# Tuning a minibinder for a PemK/MazF family toxin

The target was a PemK/MazF family toxin of a type II toxin-antitoxin system, from the Bacteroidota/Chlorobiota group.

Target sequence: MRIGEIILIPFPFSELNKTKVRPAVVITETKDKYKDLVVSAISSVVPKNLSEREFVIESGNMNNLRVNSIVKTDRIVTVKRNEMIAELGKLTGKELQTFKSILTEMIR

The starting 90-residue helical minibinder: DDREEVEELMIELLKSNGVSDKEVKDFMDFFSEQSKDIIFALAKALQSGNLSKFFRIFRRLIKEFKKSSKGVDSRVFRRLIRNLRKFAFQ

The two are predicted to dock like this:
Amino acid sequence: MRIGEIILIPFPFSELNKTKVRPAVVITETKDKYKDLVVSAISSVVPKNLSEREFVIESGNMNNLRVNSIVKTDRIVTVKRNEMIAELGKLTGKELQTFKSILTEMIR
Amino acid sequence: DDREEVEELMIELLKSNGVSDKEVKDFMDFFSEQSKDIIFALAKALQSGNLSKFFRIFRRLIKEFKKSSKGVDSRVFRRLIRNLRKFAFQ
């Protein structure tokens, strides 16, 4: 898996003991034999004011999302590779540059 | 809305497996006509994290749609049914 690929994964229970299957953006793989996926969350709820660590991605044929969504770049989880349900697509070149920029700024 | 989340997931799965926009719409029309019990069971399975049950029901509906629909791309739907098996029975 490469940075900027968009996948469907199961998330852990949310409040109210519900499981959600959510899209996520791949950051990297773990360097062990499991090659688990380190990802940022995608939300279909687009707030009026985005944080500096969020950006909009437009739904379309490149990502197979139903609606315009946001990447919550700092909402990072590691998920098991075998829990990936589908590969939906990828970020555009511009969206990928934004993602990388935010990731870089987060650790400064 | 629990039903909206089920529909969103179904659409994403169909599209990511190469089902055409027309066939996605046709499947969703078919789904909208299913019994309330079936729709509720899908929503409950998804909300409770019983993904195996969700995918078992979804696969069954895909098979029923494929049988009842003229001109459906059988190859794409057979592949989709096959791809979902590992989630339905594991």

The site on the target was mostly strand (Leu8, Pro10, Thr19 to Val21, Pro23, Ile85 to Leu88), with loop residues Lys18, Ser44 and Asn64 to Arg66, and helical Asn82.

All structures and outcomes were computed, not measured, so every binding verdict is a prediction from a modeled interface. Each trial edited the reference, meaning the best binder so far. The first reference was the starting design, which had no reliable placement on the target.

## Helices 1 and 5

The short version for Leu9Met/Leu13Phe: likely worse binding. Both helix 1 positions stayed hydrophobic, one more flexible and one bulkier. The binder remained unplaced, leaving no contacts to explain the drop.

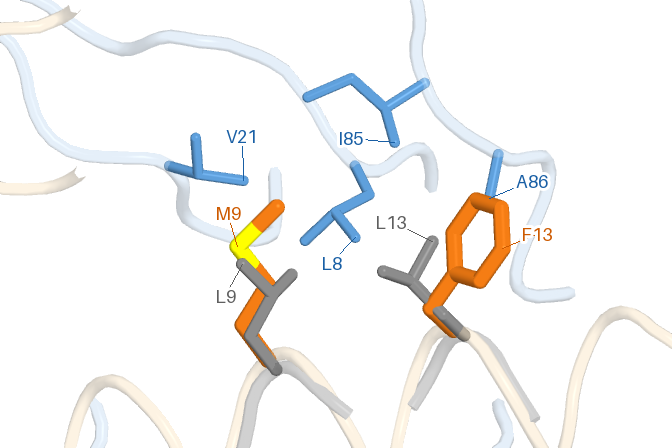
Leu9Met/Leu13Phe with target Leu8, Val21 and Ile85; old side chains are gray, new ones orange and target residues blue. Here and below, any dashes link polar atoms that lie close in one sampled model; the text counts only contacts that most of the models share.

Glu4Val/Glu5Thr/Glu12Leu/Phe87Arg was predicted to weaken binding. It removed three acids from helix 1 and put a charge in place of a ring on helix 5. No dependable pose emerged.

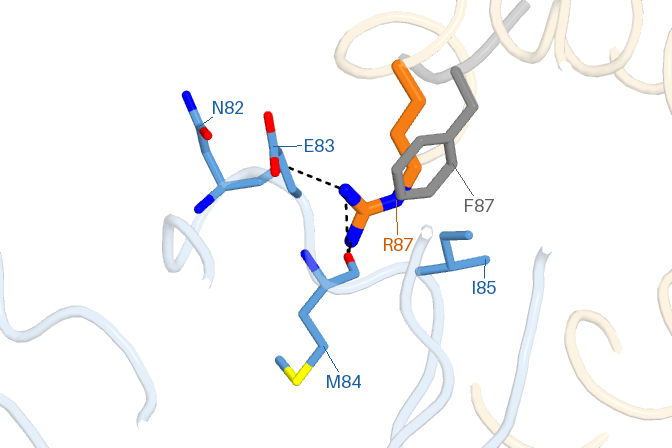
Phe87Arg with target Asn82, Met84 and Ile85.

As far as predicted binding went, Glu5Trp/Glu8Tyr was detrimental. Aromatic rings offered more surface to bury than the helix 1 acids had, yet the binder still did not settle.

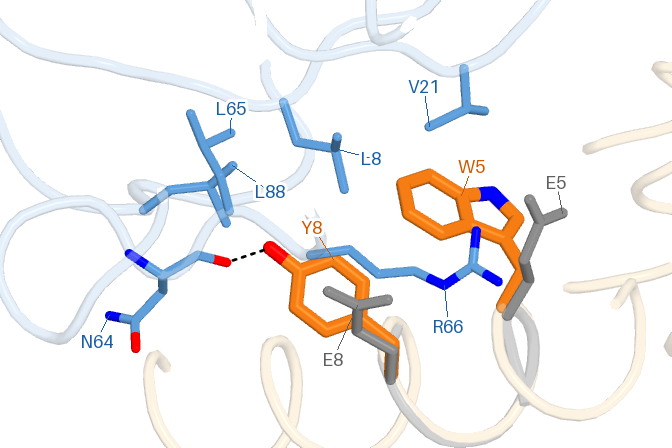
Glu5Trp/Glu8Tyr with target Val21 and Arg66, the old binder overlaid on the new pose.

## Helices 3 and 4, alongside helix 1

For Leu46Ser/Phe55Glu, the short version was likely worse binding. Hydrophobic residues on helices 3 and 4 became polar, possibly costing packing, though no trustworthy pose was available to check.

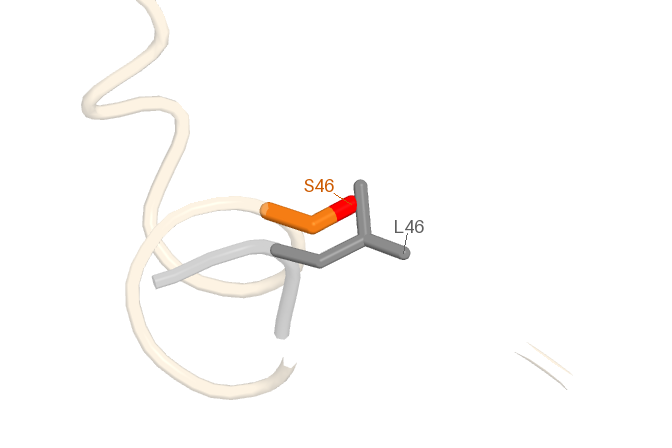
Leu46Ser, the old binder overlaid on the new pose, with no target residue close enough to draw.

Leu46His/Leu51Lys weakened predicted binding. These helices again traded nonpolar side chains for polar or charged ones, and the docking stayed uncertain.

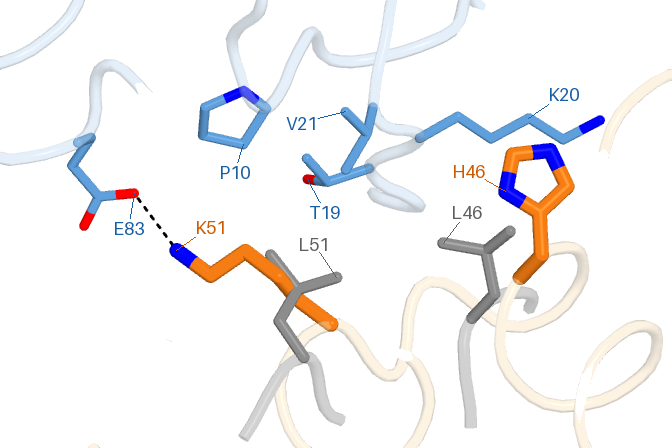
Leu46His/Leu51Lys with target Pro10, Thr19 and Val21.

In the model, Glu8Ser/Gln47Tyr was detrimental to binding. Helix 1 lost an acid and helix 3 gained a ring, with no defined interface to show which mattered.

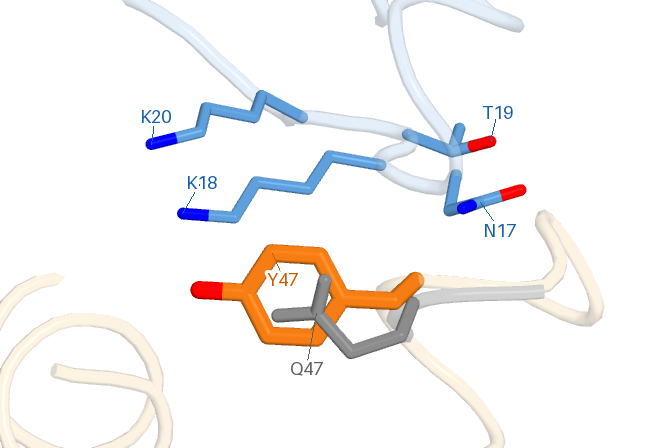
Gln47Tyr with target Lys18, Thr19 and Lys20.

The short version for Glu4Asp/Ser48Ala: likely no change. These mild edits shortened an acid on helix 1 and removed a hydroxyl on helix 3. The binder stayed unplaced and the reference was kept.

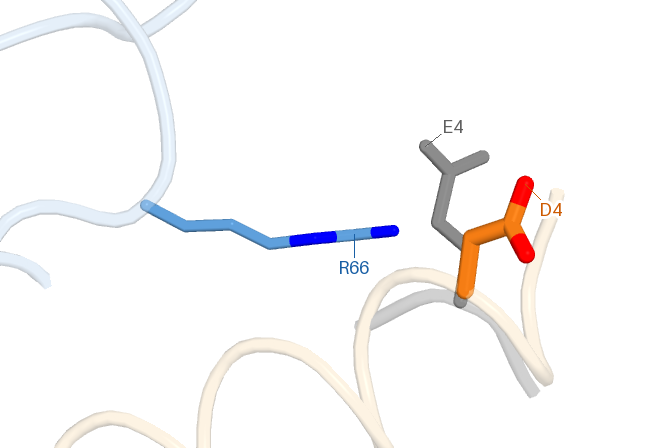
Glu4Asp with target Arg66.

Gln47Glu/Ser48Gln left predicted binding about the same. On helix 3, Glu47 grazed target Lys18, while Gln48 found no lasting partner. Despite the opposite charges, no salt bridge appeared, and the edits were dropped.

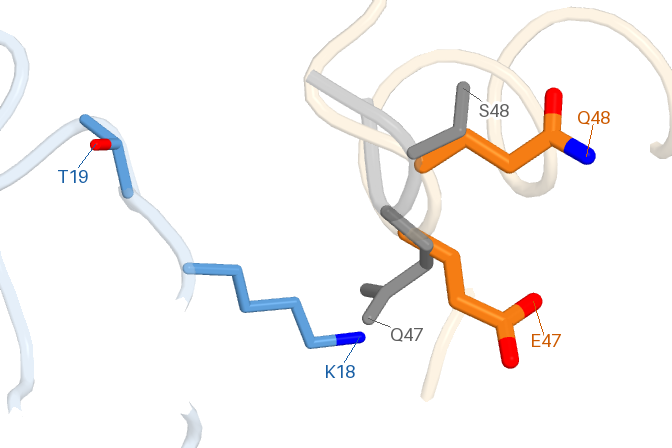
Gln47Glu/Ser48Gln with target Lys18 and Thr19.

## Helix 1 and its neighbors

For expected binding, Leu9Ile/Leu13Gly/Lys15Val/Phe55Trp was detrimental. Glycine and β-branched residues tend to destabilize helices, so helix 1 may have suffered, while helix 4 took a larger ring. No clear pose tested that idea.

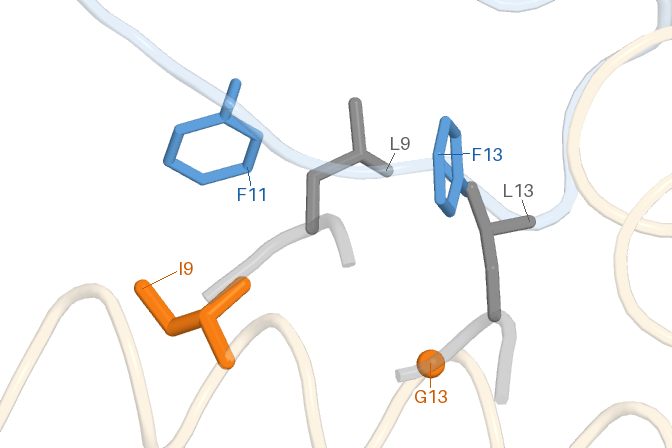
Leu9Ile/Leu13Gly with target Phe11 and Phe13, the old binder overlaid on the new pose.

In short, Glu8Asp/Ser16Ala/Ala45Leu/Gln47Ser likely worsened binding. It shortened an acid and removed a hydroxyl on helix 1, and shifted bulk along helix 3. Without a settled interface, the cause stayed unknown.

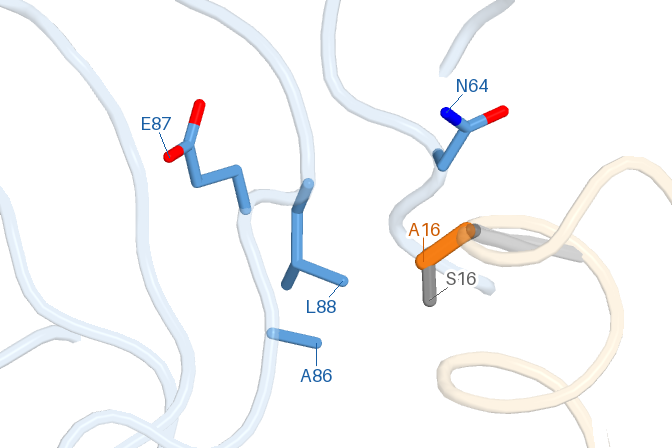
Ser16Ala with target Asn64, Glu87 and Leu88.

Glu5Met/Lys15Arg/Gln47Lys/Phe87Ala was expected to weaken binding. The binder became more positive and lost a ring on helix 5. The site's basic residues might have disfavored that charge, but no reliable contacts supported the guess.

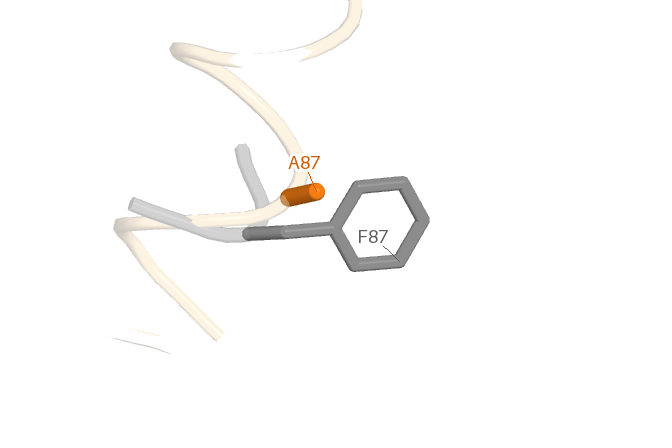
Phe87Ala, the old binder overlaid on the new pose, with no target residue in drawing range.

As far as predicted binding went, Glu8Asp/Glu12Met was strongly beneficial, and it became the reference. The previously unplaced binder now docked. Asp8 lay against target Arg66 and formed a salt bridge with it, while Met12, one helical turn along, packed against target Arg66 and Leu88.

A flexible, nonpolar methionine plausibly suited the leucine and the arginine's aliphatic stem better than glutamate had. Neither edit was tested alone, however, and both Asp8 and a hydrophobic residue at 12 had appeared in earlier losing combinations.

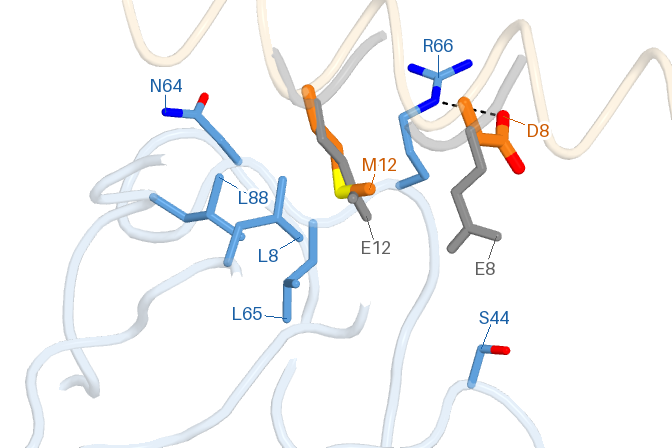
Glu8Asp/Glu12Met with target Leu8, Arg66 and Leu88.

The short version for Leu9Tyr/Leu13Pro/Lys15Leu/Leu51Phe: likely far worse binding. The defined pose vanished. Leu9 and Leu51 had rested on target Val21, and Leu13 on target Leu8. Larger rings may have crowded the valine, and proline probably disrupted helix 1. Removing Lys15's positive charge from beside target Arg66 did not rescue the combination.

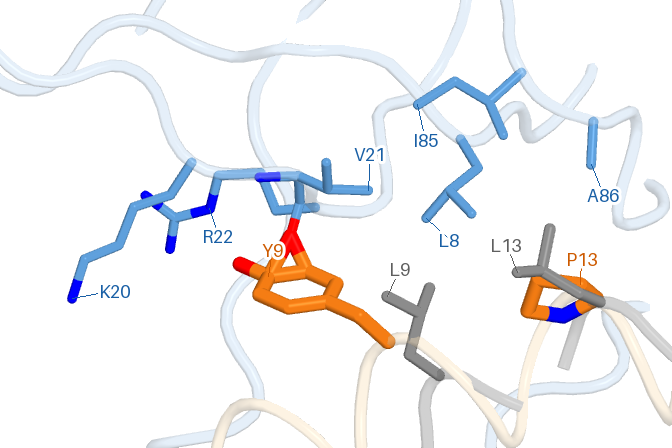
Leu9Tyr/Leu13Pro with target Leu8, Val21 and Ile85.

Glu5Asp/Glu7Leu weakened modeled binding. Position 5 lost its faint contact with target Lys20, and Leu7 brushed target Arg66, where Glu7 had had no steady partner. Elsewhere, Glu4 gained a salt bridge to that arginine, and Lys15 left it for target Asn64. Met12 also stopped packing against the arginine, but these mixed changes did not clearly explain the decline.

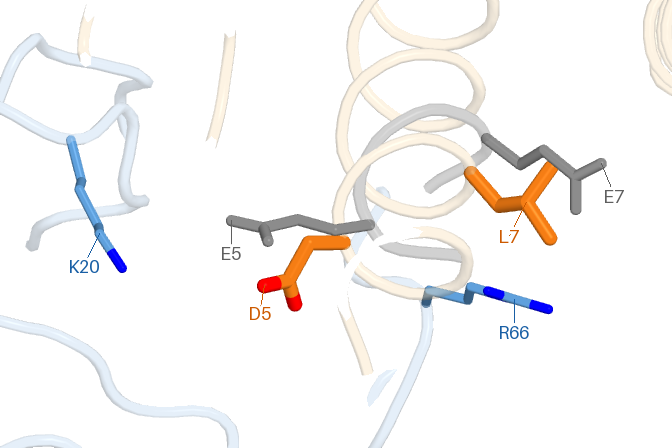
Glu5Asp/Glu7Leu with target Lys20 and Arg66.

For predicted binding, Ile11Leu/Met12Glu/Leu13Ile/Ser48Glu was severely detrimental. Position 11 lost its packing against target Arg66. Glu12 only skimmed target Leu8, Asn64, Arg66 and Leu88, while position 13 moved from target Leu8 to Ile85. Position 48 stayed out of contact. Returning a charge to Met12's largely nonpolar surroundings was a plausible cause, though not an isolated one.

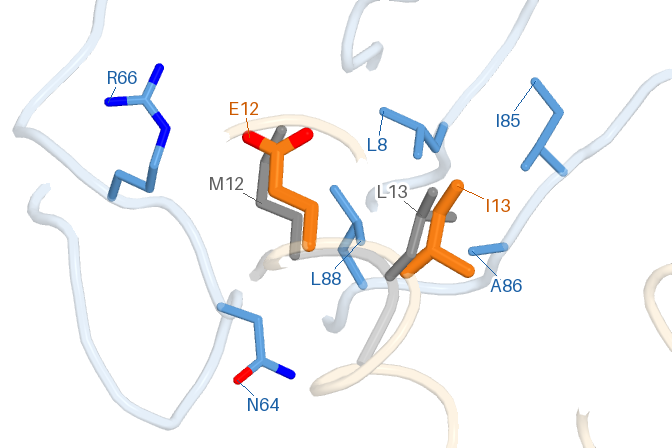
Met12Glu/Leu13Ile with target Leu8, Ile85 and Leu88.

## Helices 1, 3 and 5

The short version for Glu5Asp/Glu7Leu/Leu9Val/Phe87Leu: likely better binding, making it the new reference. Asp5 kept a faint contact with target Lys20, and Leu7 brushed target Arg66. Val9 still packed against target Val21, while Leu87 held target Ile85 but lost the phenylalanine's contact with target Met84.

Around these edits, Met12 reached target Pro23, Leu13 reached target Ile85, and Glu4 formed a salt bridge with target Arg66. Asp8 and Met12 no longer packed against that arginine, and Lys15's like charge moved away. Since Glu5Asp/Glu7Leu alone had lost ground, adding Leu9Val/Phe87Leu made the difference. The smaller side chains may have let helix 1 sit better on the strands, though their separate effects were unknown.

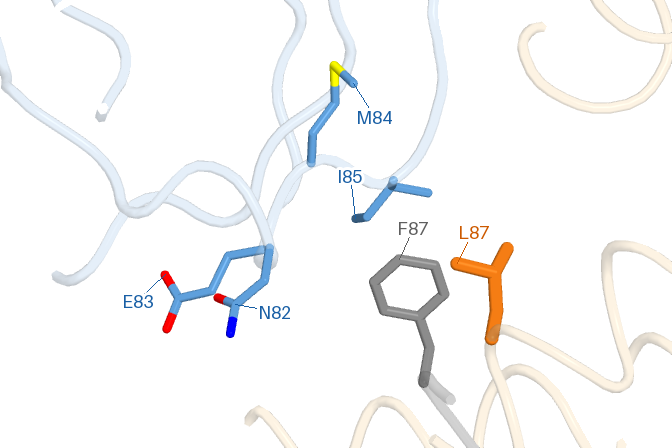
Phe87Leu with target Asn82, Met84 and Ile85.

Gln47Ala/Ser74Arg left predicted binding essentially unchanged and was not kept. Gln47's backbone had hydrogen-bonded to that of target Thr19, whereas Ala47 only grazed target Lys18 and Thr19. Position 74, on helix 5, had no steady contact either way. Leu51 gained packing against target Val21, perhaps offsetting the lost bond.

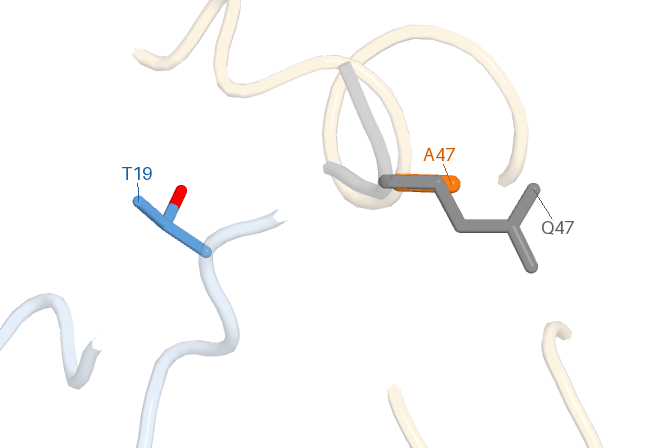
Gln47Ala with target Thr19.

As far as modeled binding went, Ile11Glu/Gln47Ser was strongly detrimental. Glu11 kept the packing against target Arg66 and even added a salt bridge. Ser47 lost the backbone bond to target Thr19 and just brushed target Lys18, while Leu51 again reached target Val21.

The similar changes around Ala47 had been tolerated, so suspicion fell on Glu11, without proof. A third acid near Glu4 and Asp8 may have cost more in repulsion and desolvation than it returned.

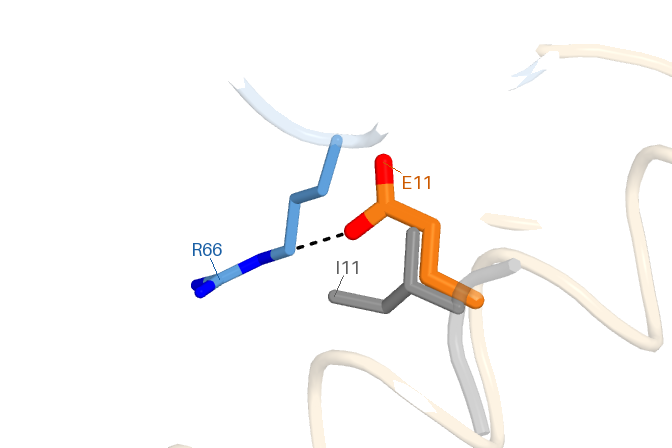
Ile11Glu with target Arg66.

## The assembled interface

The best design carried Glu5Asp/Glu7Leu/Glu8Asp/Leu9Val/Glu12Met/Phe87Leu. It had a confidently modeled interface and was predicted to bind far better than the start.

Final sequence: DDREDVLDVMIMLLKSNGVSDKEVKDFMDFFSEQSKDIIFALAKALQSGNLSKFFRIFRRLIKEFKKSSKGVDSRVFRRLIRNLRKLAFQ

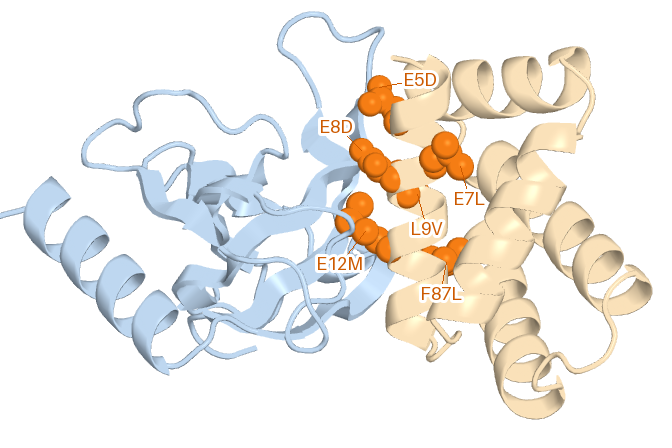
The final complex, with the target pale blue, the binder pale orange and side chains that differ from the start as orange spheres.

The predictions favored an interface carried by helix 1, with acids at one end and nonpolar side chains through the middle. Binder Glu4 and Asp8 paired with target Arg66, and nonpolar Ile11 packed against it. Met12 lay against target Leu8, Pro23, Leu65 and Leu88, suggesting that this position needs a flexible hydrophobe. Compact Val9 met target Val21, and aliphatic Leu13 met target Leu8 and Ile85. Further along, Lys15 rested on target Asn64 and Ser16 on target Leu88.

The other helices added mostly hydrophobic support: Leu46 on target Val21, Leu51 on target Pro10, and Phe55 and Leu87 on target Ile85. Gln47's backbone bond to target Thr19 appeared dispensable.

The predictions disfavored combinations that put acids at 11 or 12, proline or glycine at 13, rings at 9 and 51, or polar residues at 46, 51 and 55. Because those edits came in groups, each warning remains an inference. Overall, the models favored well-fitted nonpolar packing across the target's strands, with a pair of acids beside its Arg66.